# Antibody design against a Coprobacillaceae helix-turn-helix transcriptional regulator

Target regulator: MSSKKLPLITLRKTRLKNNLRQKDIAYVLGCTTQYYSQLERGINVLSYDYATRLALMFNTTPDELFFEEYKKVYIKM

Starting Fv (numbered sequentially; H: and L: mark its heavy and light chains, and unprefixed residues are the target's): VH: QVQLKESGPGLVAPSQSLSITCTVSGLSLSPYVDNWVRQPPGKGLEWLGMIIRNGYKSYNSTLKSRLSISKDNSKSQIFLKMNSLQTIDDARYYCVRTDLDNGTFQYWGQGTLVTVSA VL: QAVVTQESALTTSPGETVTLTCRSSTGAVTDGNYANWVQEKPDHLFTGLIGAASNRAPGVPARFSGSLIGDKAALTITGAQTEDEAIYFCALLLNLNQVFGGGTKLTVL

Predicted structure:
């Protein structure tokens, strides 16, 4: 099945609002910068574990951080 | 240069709480993480937890129920609170700043000795 | 609980190359473990040497280098000096915990 990129725009904006680079998030998550960059750009699938940890990092919920981008896949706009 | 200095109580009665303040002077030009680390007498290092600029914290999973880390950015201070101290918690306690550009535990305070005794 | 294992002691001589290793009980050490090396000298003098496996802290002599070799993190001292006699701790980021090894006492004779 061909993959469709789903850039995680809210995550990127939240990271930048916090003055954090992708390498800074990767350190806190315990993953490589390349892996985090691919999550943010929608190349790699976001697991619920990472979604939860990112939401906790930014004092929010996975729904607030990710749901609007993901629902676009299922709801005809 | 960034300098860190711990200020703690020295002696703590068993079952009481420890509070240590780390005061940071100097400017960090790079993003950073502030850590608490301890060294029991004659033993190695044990990481206690960390806090990043926005207040997100992570704790040593085996000690998490007893630890609280917080900060006051306006005063350049980082705080450690540890509950229910016992003699096994005797150690020199350090605040340590990780520089995220190079990833090193680059800046160490002098440490403050904490002894648990009646 | 994850364990980080280091040699307990190593002996070298001035001018020789020595390599200290750092192993994780959870598997191979990767870039996502952000291997760190810290030097302890008397009296409680700690110096951060290497972070993110290979990045030297400012002011650390070039004879100190870090790398990932096989499944381990390694600290190599190329041309050891007598002042390098110290305890060297490795730390790995494992499951959101910074885990220190037990330290390697390096003797330079």
């Amino acid at each position: 099945m061909s993959s469709k990129k789903l850039p995680l725009i809210t995550l990127r904006k939240t990271r930048l609002k916090n003055n954090l680079r992708q390498k800074d998030i990767a350190y806190v998550l315990g993953c490589t910068t390349q892996y985090y960059s691919q999550l943010e750009r929608g190349i790699n699938v976001l697991s619920y574990d990472y979604a939860t940890r990112l939401a906790l990092m930014f004092n929010t919920t996975p729904d607030e951080l990710f749901f609007e981008e993901y629902k676009k896949v299922y709801i005809k706009m | 240069q960034v300098q860190l200095k711990e200020s703690g109580p020295g002696l703590v009665a068993p079952s009481q709480s420890l509070s240590i303040t780390c005061t940071v002077s100097g400017l960090s030009l790079s993003p950073y993480v502030d850590n608490w680390v301890r060294q029991p007498p004659g033993k190695g290092l044990e990481w206690l937890g960390m806090i990043i600029r926005n207040g997100y914290k992570s704790y040593n999973s085996t000690l998490k129920s007893r630890l609280s880390i917080s900060k006051d950015n306006s005063k350049s201070q980082i705080f450690l609170k540890m509950n229910s101290l016992q003699t096994i918690d005797d150690a020199r306690y350090y605040c340590v700043r990780t520089d995220l550009d190079n990833g090193t535990f680059q800046y160490w305070g002098q440490g403050t000795l904490v002894t648990v005794s009646a | 609980q994850a364990v980080v294992t280091q040699e307990s002691a190593l002996t070298t001589s001035p001018g020789e190359t020595v390599t200290l290793t750092c192993r994780s009980s959870t598997g191979a050490v990767t870039d996502g473990n952000y291997a760190n090396w810290v030097q302890e000298k008397p009296d409680h003098l700690f110096t951060g040497l290497i972070g993110a496996a290979s990045n030297r802290a400012p002011g650390v002599p070039a004879r100190f280098s870090g790398s990932l070799i096989g499944d381990k993190a390694a600290l190599t001292i190329t041309g050891a000096q007598t002042e390098d006699e110290a305890i060297y701790f490795c730390a790995l980021l494992l499951n959101l915990n910074q885990v220190f090894g037990g330290g390697t006492k390096l003797t330079v004779l």

All structures and binding changes here are computed predictions, not experimental observations.

## The CDR loops around R21 to T32

Problem: What happens when the starting design takes H:R53K + L:G32S, in CDR-H2 and CDR-L1?

Solution: Predicted affinity is higher, and this variant becomes the baseline. L:G32 only grazes the target's G30–T32 loop, whereas serine has a side chain and packs against C31, though L:Y34 loses its packing there. H:R53 brushes N19, and lysine finds no lasting partner. The serine contact may help, but neither swap is tested alone.

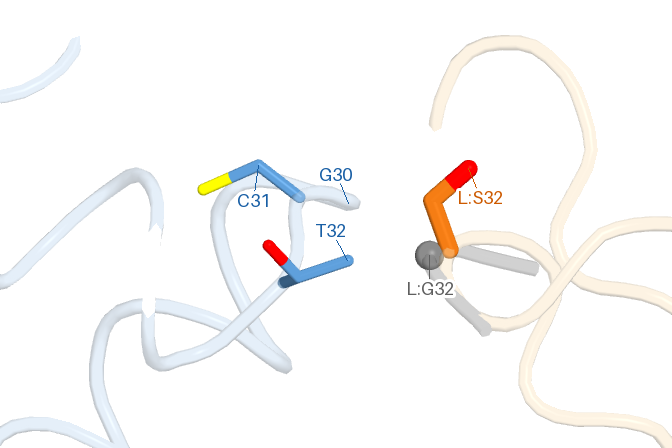
L:G32S beside target G30, C31 and T32, with close-ups showing the old side chain in gray, the new in orange and target residues in blue. Throughout, dashed lines are the polar contacts of just the one model drawn; only those that persist from model to model count as bonds in the text.

Problem: How does H:V33L + H:D101Y, in CDR-H1 and CDR-H3, compare with that baseline?

Solution: It is expected to be a much weaker binder and is dropped. Leucine lies against Y27 as valine does, and L:Y34 picks up A26. H:D101, however, forms a salt bridge with R21 and a backbone hydrogen bond to K23, while tyrosine merely rests on R21. Losing the charge pair is a plausible cause, though the leucine may contribute.

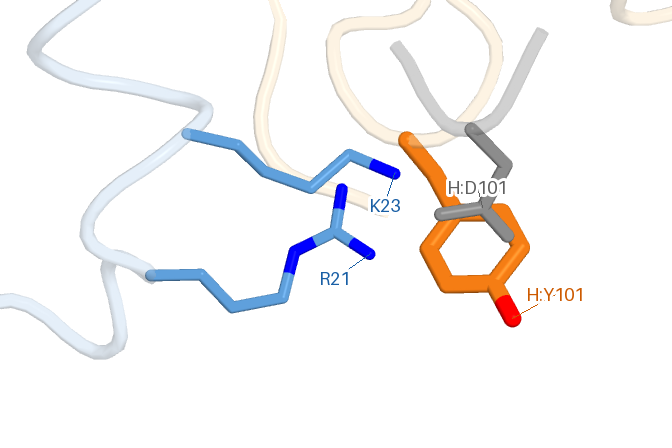
H:D101Y with target R21 and K23.

Problem: What does H:V33I do on its own?

Solution: The swap is expected to enhance affinity and joins the baseline. Both residues pack against Y27, on a target helix. Isoleucine keeps valine's branch near the backbone and adds one carbon, so it may fill the space beside the ring more snugly.

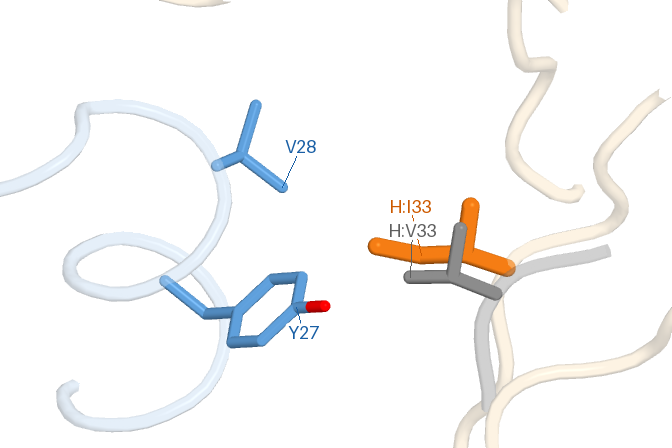
H:V33I with target Y27 and V28.

## The CDR-H3 loop

Problem: What follows from shortening a side chain with H:L100V?

Solution: Predicted affinity is far lower, so leucine stays. H:L100 spans D24 and Y27, about one helical turn apart, but valine touches only D24. Because this is a lone swap, it suggests that reaching the Y27 ring matters a great deal.

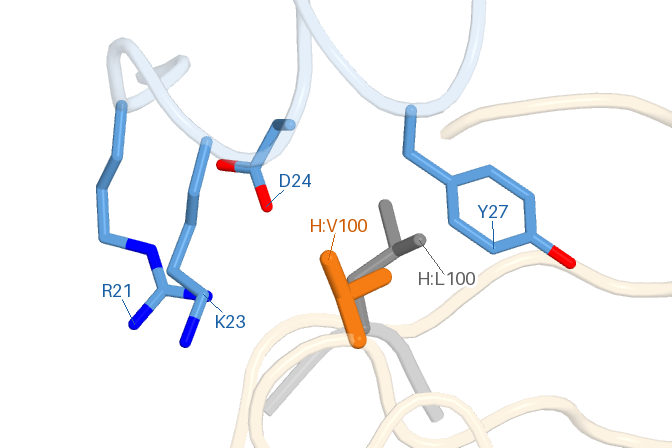
H:L100V with target R21, K23, D24 and Y27.

Problem: And H:N102T, two positions along?

Solution: Predicted affinity is about the same, and the baseline keeps asparagine. Neither small polar side chain has a consistent target contact, so there is probably little to gain or lose between them.

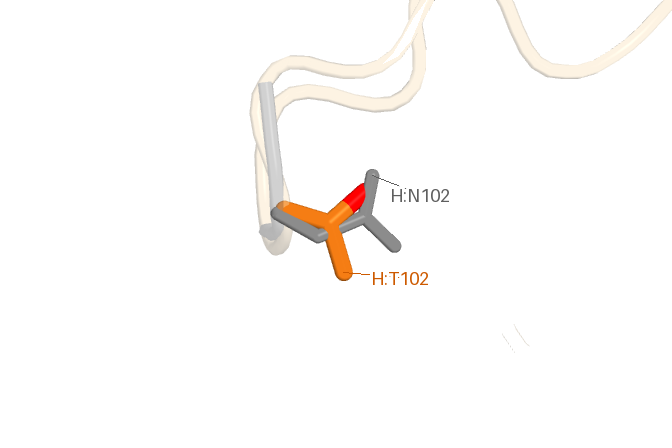
H:N102T, with no target residue near enough to draw.

## The light chain and the surroundings of Y27

Problem: How does a pair of aromatic swaps fare, H:Y56F + L:Y34H, in CDR-H2 and CDR-L1?

Solution: The pair is expected to reduce affinity sharply and is set aside. Phenylalanine preserves the packing of H:Y56 on the hydrophobic patch of V28, L56 and M57. Histidine keeps the contact of L:Y34 with Y27 and its hydrogen bond to the C31 backbone, but loses A26. That modest change hardly explains so large a drop, and either swap could be responsible.

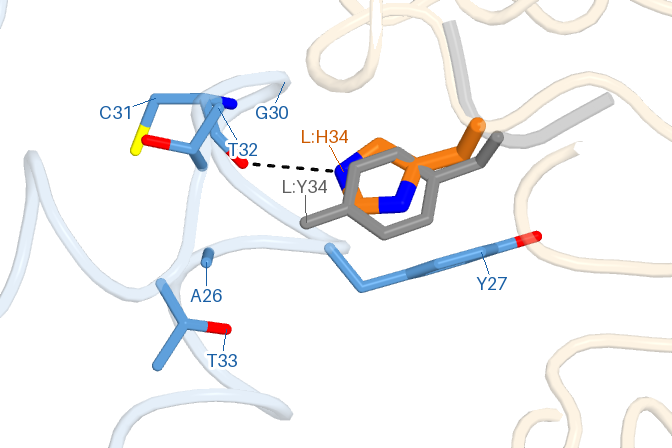
L:Y34H with target A26, Y27 and G30 to T33.

Problem: What comes of a larger ring in CDR-L1 and a charge in CDR-L3, L:Y34W + L:L93E?

Solution: This variant is expected to be a far weaker binder, and the baseline stands. Tryptophan retains the packing on A26 and Y27 and the bond to C31. L:L93 only skims Y27 and G30, whereas glutamate packs on G30 and hydrogen-bonds to its backbone. The contacts do not explain the loss, although taking a carboxylate out of water or fitting a bulkier ring could be costly.

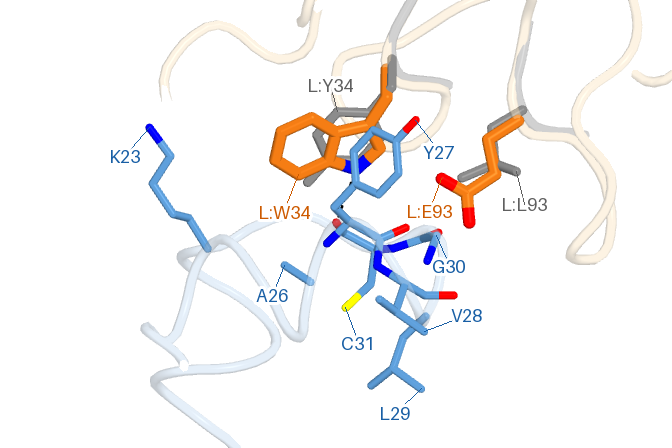
L:Y34W + L:L93E with target K23 and A26 to C31.

Problem: What about H:L100I + L:L93F, one swap in each CDR3?

Solution: Predicted affinity is much lower, and neither is kept. Phenylalanine settles against V28 and G30, and H:T98 gains Y27, while H:P31 loses D24. Isoleucine at H:100 holds D24 but misses Y27, just as valine does. This hints that branching near the backbone suits the site poorly, though the phenylalanine's share is unknown.

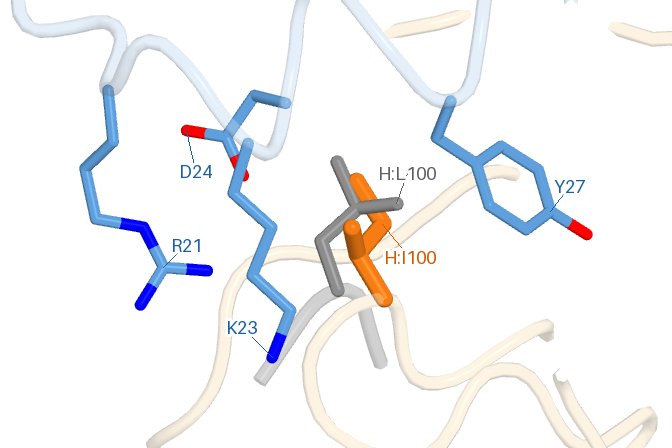
H:L100I with target R21, K23, D24 and Y27.

Problem: Staying in the two CDR3 loops, what does H:G103I + L:Q98H do?

Solution: Together they are expected to enhance affinity, giving a new baseline. H:G103 scarcely meets Y27, but isoleucine packs against it. Histidine keeps the hydrogen bond that L:Q98 makes to Y27 and adds packing. H:L100 also gains backbone hydrogen bonds to R21 and K23, while H:P31 loses D24. Enclosing Y27 more fully probably helps, but the credit cannot be divided.

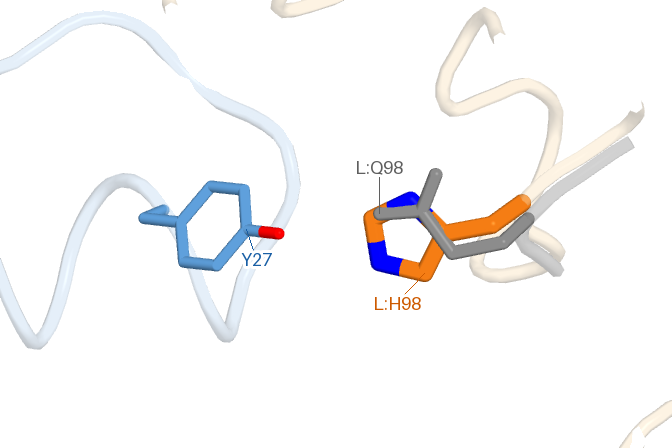
L:Q98H with target Y27.

Problem: How does H:F105Y + L:Y34N, in CDR-H3 and CDR-L1, affect this baseline?

Solution: Predicted affinity is far lower, so both are discarded. Either ring at H:105 only brushes Y27. In the baseline, L:Y34 packs on Y27 and C31 and bonds to the C31 backbone; asparagine keeps just a faint touch on Y27. The bonds from L:H98 to Y27 and from the H:L100 backbone to K23 also go, though H:D101 gains a salt bridge with K23. Removing the L:34 ring is the likelier cause, without being isolated.

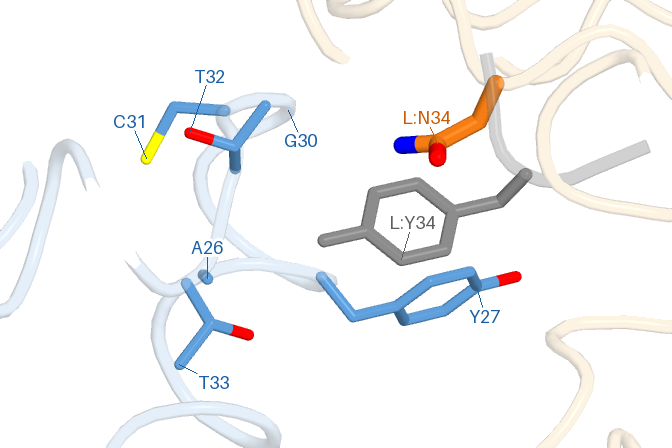
L:Y34N with target A26, Y27 and G30 to T33.

## The R21–D24 stretch and the C31 loop

Problem: What results from two bulkier side chains, H:D101Y + L:S32L?

Solution: The variant is expected to be a much weaker binder and is not adopted. Leucine adds T32 to the serine's contact with C31. Tyrosine packs on R21 and makes backbone hydrogen bonds to R21 and K23, but cannot form the salt bridge. Elsewhere, H:L100 loses its bond to K23, L:Y34 its packing on C31, and L:L96 its contact with R53. Both variants carrying H:D101Y fare badly, which points to the charge, although each includes another swap.

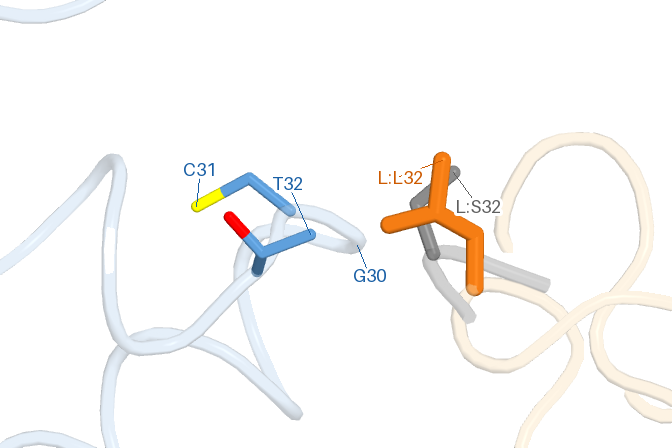
L:S32L with target G30, C31 and T32.

Problem: What if two side chains shrink instead, with H:L100V + L:Y34S?

Solution: Predicted affinity is much lower, and the baseline is unchanged. The complex cannot be modelled reliably, so the new contacts are unknown. Both original residues pack against Y27, and H:L100V is already unfavorable alone, so the serine's own effect is unclear.

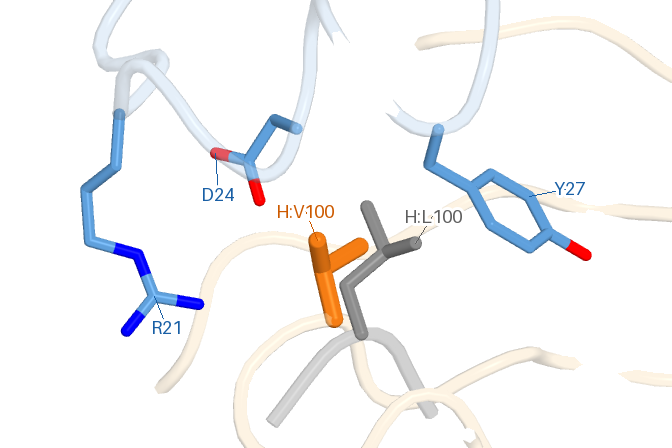
H:L100V with target R21, D24 and Y27.

Problem: How does a polar ring fare in the single swap H:L100H?

Solution: It is expected to reduce affinity, so leucine remains. Histidine still packs on D24 and Y27, keeps the backbone bond to R21 and adds a hydrogen bond to D24, but loses the backbone bond to K23. Its reach to Y27 may explain why the drop is smaller than with valine. The new bond may not repay the cost of burying a polar group.

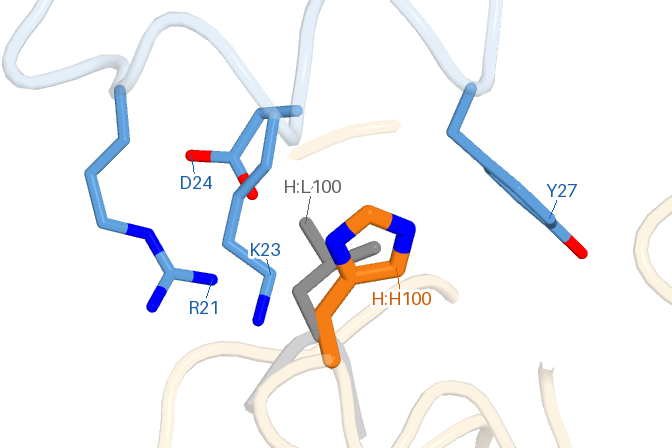
H:L100H with target R21, K23, D24 and Y27.

## Around Y27 to C31 and R53 to F58

Problem: What happens when L:L96G removes a CDR-L3 side chain?

Solution: Predicted affinity is essentially unchanged, and the baseline retains leucine. L:L96 packs against L29 and R53, whereas glycine has no persistent contact. Those contacts appear to contribute little: touching the target need not mean holding it.

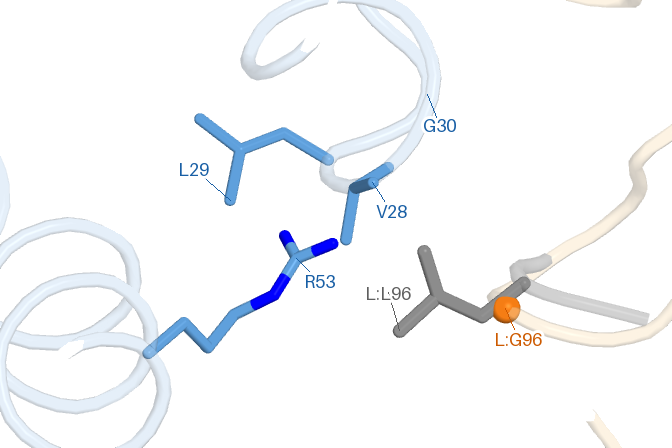
L:L96G with target V28, L29, G30 and R53.

Problem: What is the effect of H:M50Q + L:Y34A, in CDR-H2 and CDR-L1?

Solution: The pair is expected to reduce affinity greatly and is left behind. H:M50 packs on the nonpolar V28, a contact that the similarly long but polar glutamine loses. Alanine still touches Y27 but gives up both the packing and the hydrogen bond at C31. Either loss could matter.

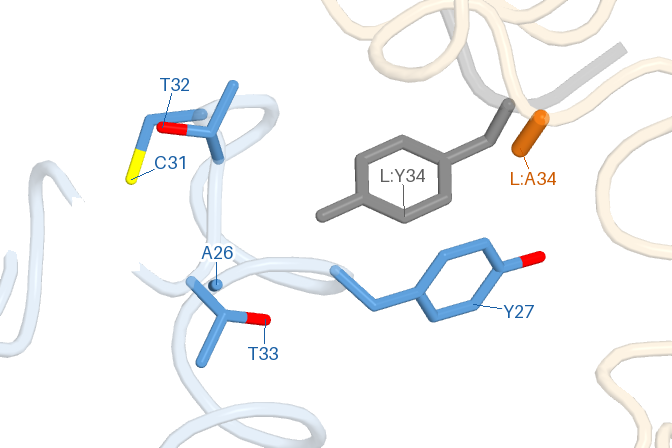
L:Y34A with target A26, Y27 and C31 to T33.

Problem: How does H:N54Y + H:F105L, in CDR-H2 and CDR-H3, compare?

Solution: It is expected to be a weaker binder, so the baseline holds. H:N54 hydrogen-bonds to N18 and the M57 backbone. Tyrosine keeps the M57 bond and packs on L20, M57 and F58, but loses N18. Leucine at H:105 gives up a glancing contact with Y27, and L:H98 loses its bond to that residue. The added packing seems not to offset these losses.

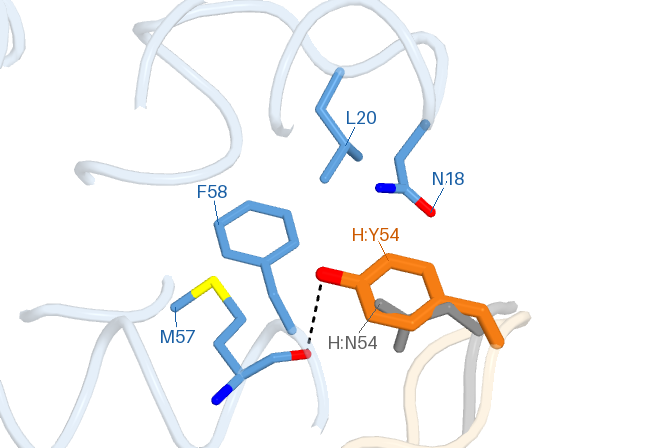
H:N54Y with target N18, L20, M57 and F58.

Problem: What does L:Y34L do alone?

Solution: Predicted affinity is far lower, and tyrosine stays. Leucine packs on Y27 but loses both interactions with C31. H:M50 gains Y27 and H:I52 gains L20 and V28, while the backbone bonds from H:L100 to R21 and K23 and from H:D101 to K23 vanish. This suggests that L:Y34 helps seat the whole interface. Histidine and tryptophan keep the C31 bond in variants that also fare badly, so tyrosine's exact shape may matter too.

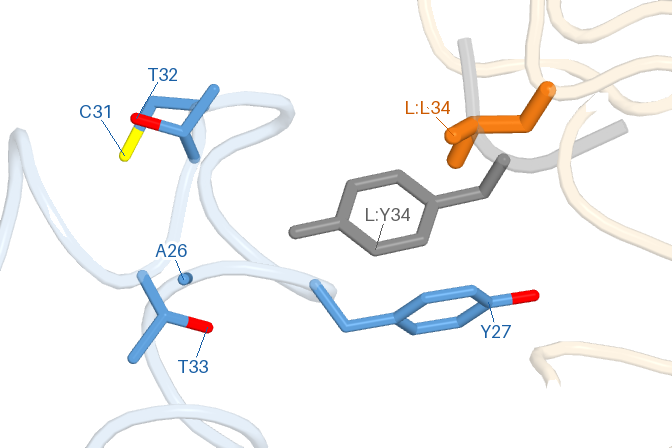
L:Y34L with target A26, Y27 and C31 to T33.

## The whole interface

The best design carries H:V33I + H:R53K + H:G103I + L:G32S + L:Q98H. It is expected to be a much stronger binder than the start, and its interface is modelled with confidence.

Final sequence: VH: QVQLKESGPGLVAPSQSLSITCTVSGLSLSPYIDNWVRQPPGKGLEWLGMIIKNGYKSYNSTLKSRLSISKDNSKSQIFLKMNSLQTIDDARYYCVRTDLDNITFQYWGQGTLVTVSA VL: QAVVTQESALTTSPGETVTLTCRSSTGAVTDSNYANWVQEKPDHLFTGLIGAASNRAPGVPARFSGSLIGDKAALTITGAQTEDEAIYFCALLLNLNHVFGGGTKLTVL

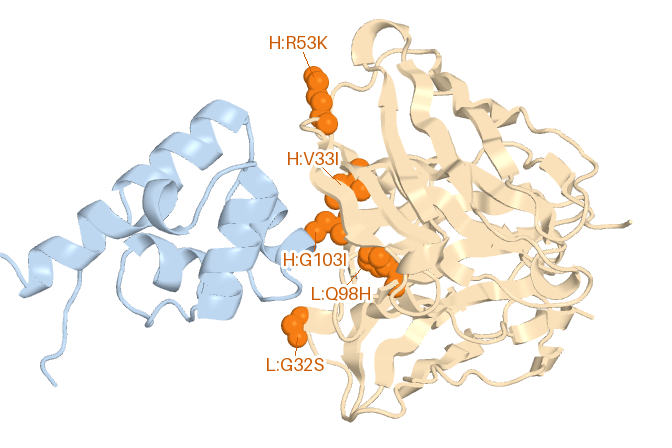
The final complex, with the target in pale blue, the binder in pale orange and side chains that differ from the start as orange spheres.

The predictions favor surrounding the target's Y27 with well-fitted side chains: isoleucine at H:33, leucine at H:100 and, as a pair, isoleucine at H:103 and a hydrogen-bonding histidine at L:98. They favor tyrosine at L:34, linking Y27 to the C31 backbone, with a small serine nearby at L:32.

On less direct evidence, they also favor an acidic H:D101 facing R21, a hydrogen-bonding H:N54 facing N18, and H:M50 and H:Y56 against the hydrophobic surface around V28. H:102 and L:96 tolerate the swaps tried.

The predictions argue against replacing L:Y34, putting valine, isoleucine or histidine at H:100, and giving up the charge at H:101. Extra contacts elsewhere do not rescue predicted affinity in variants that make those changes.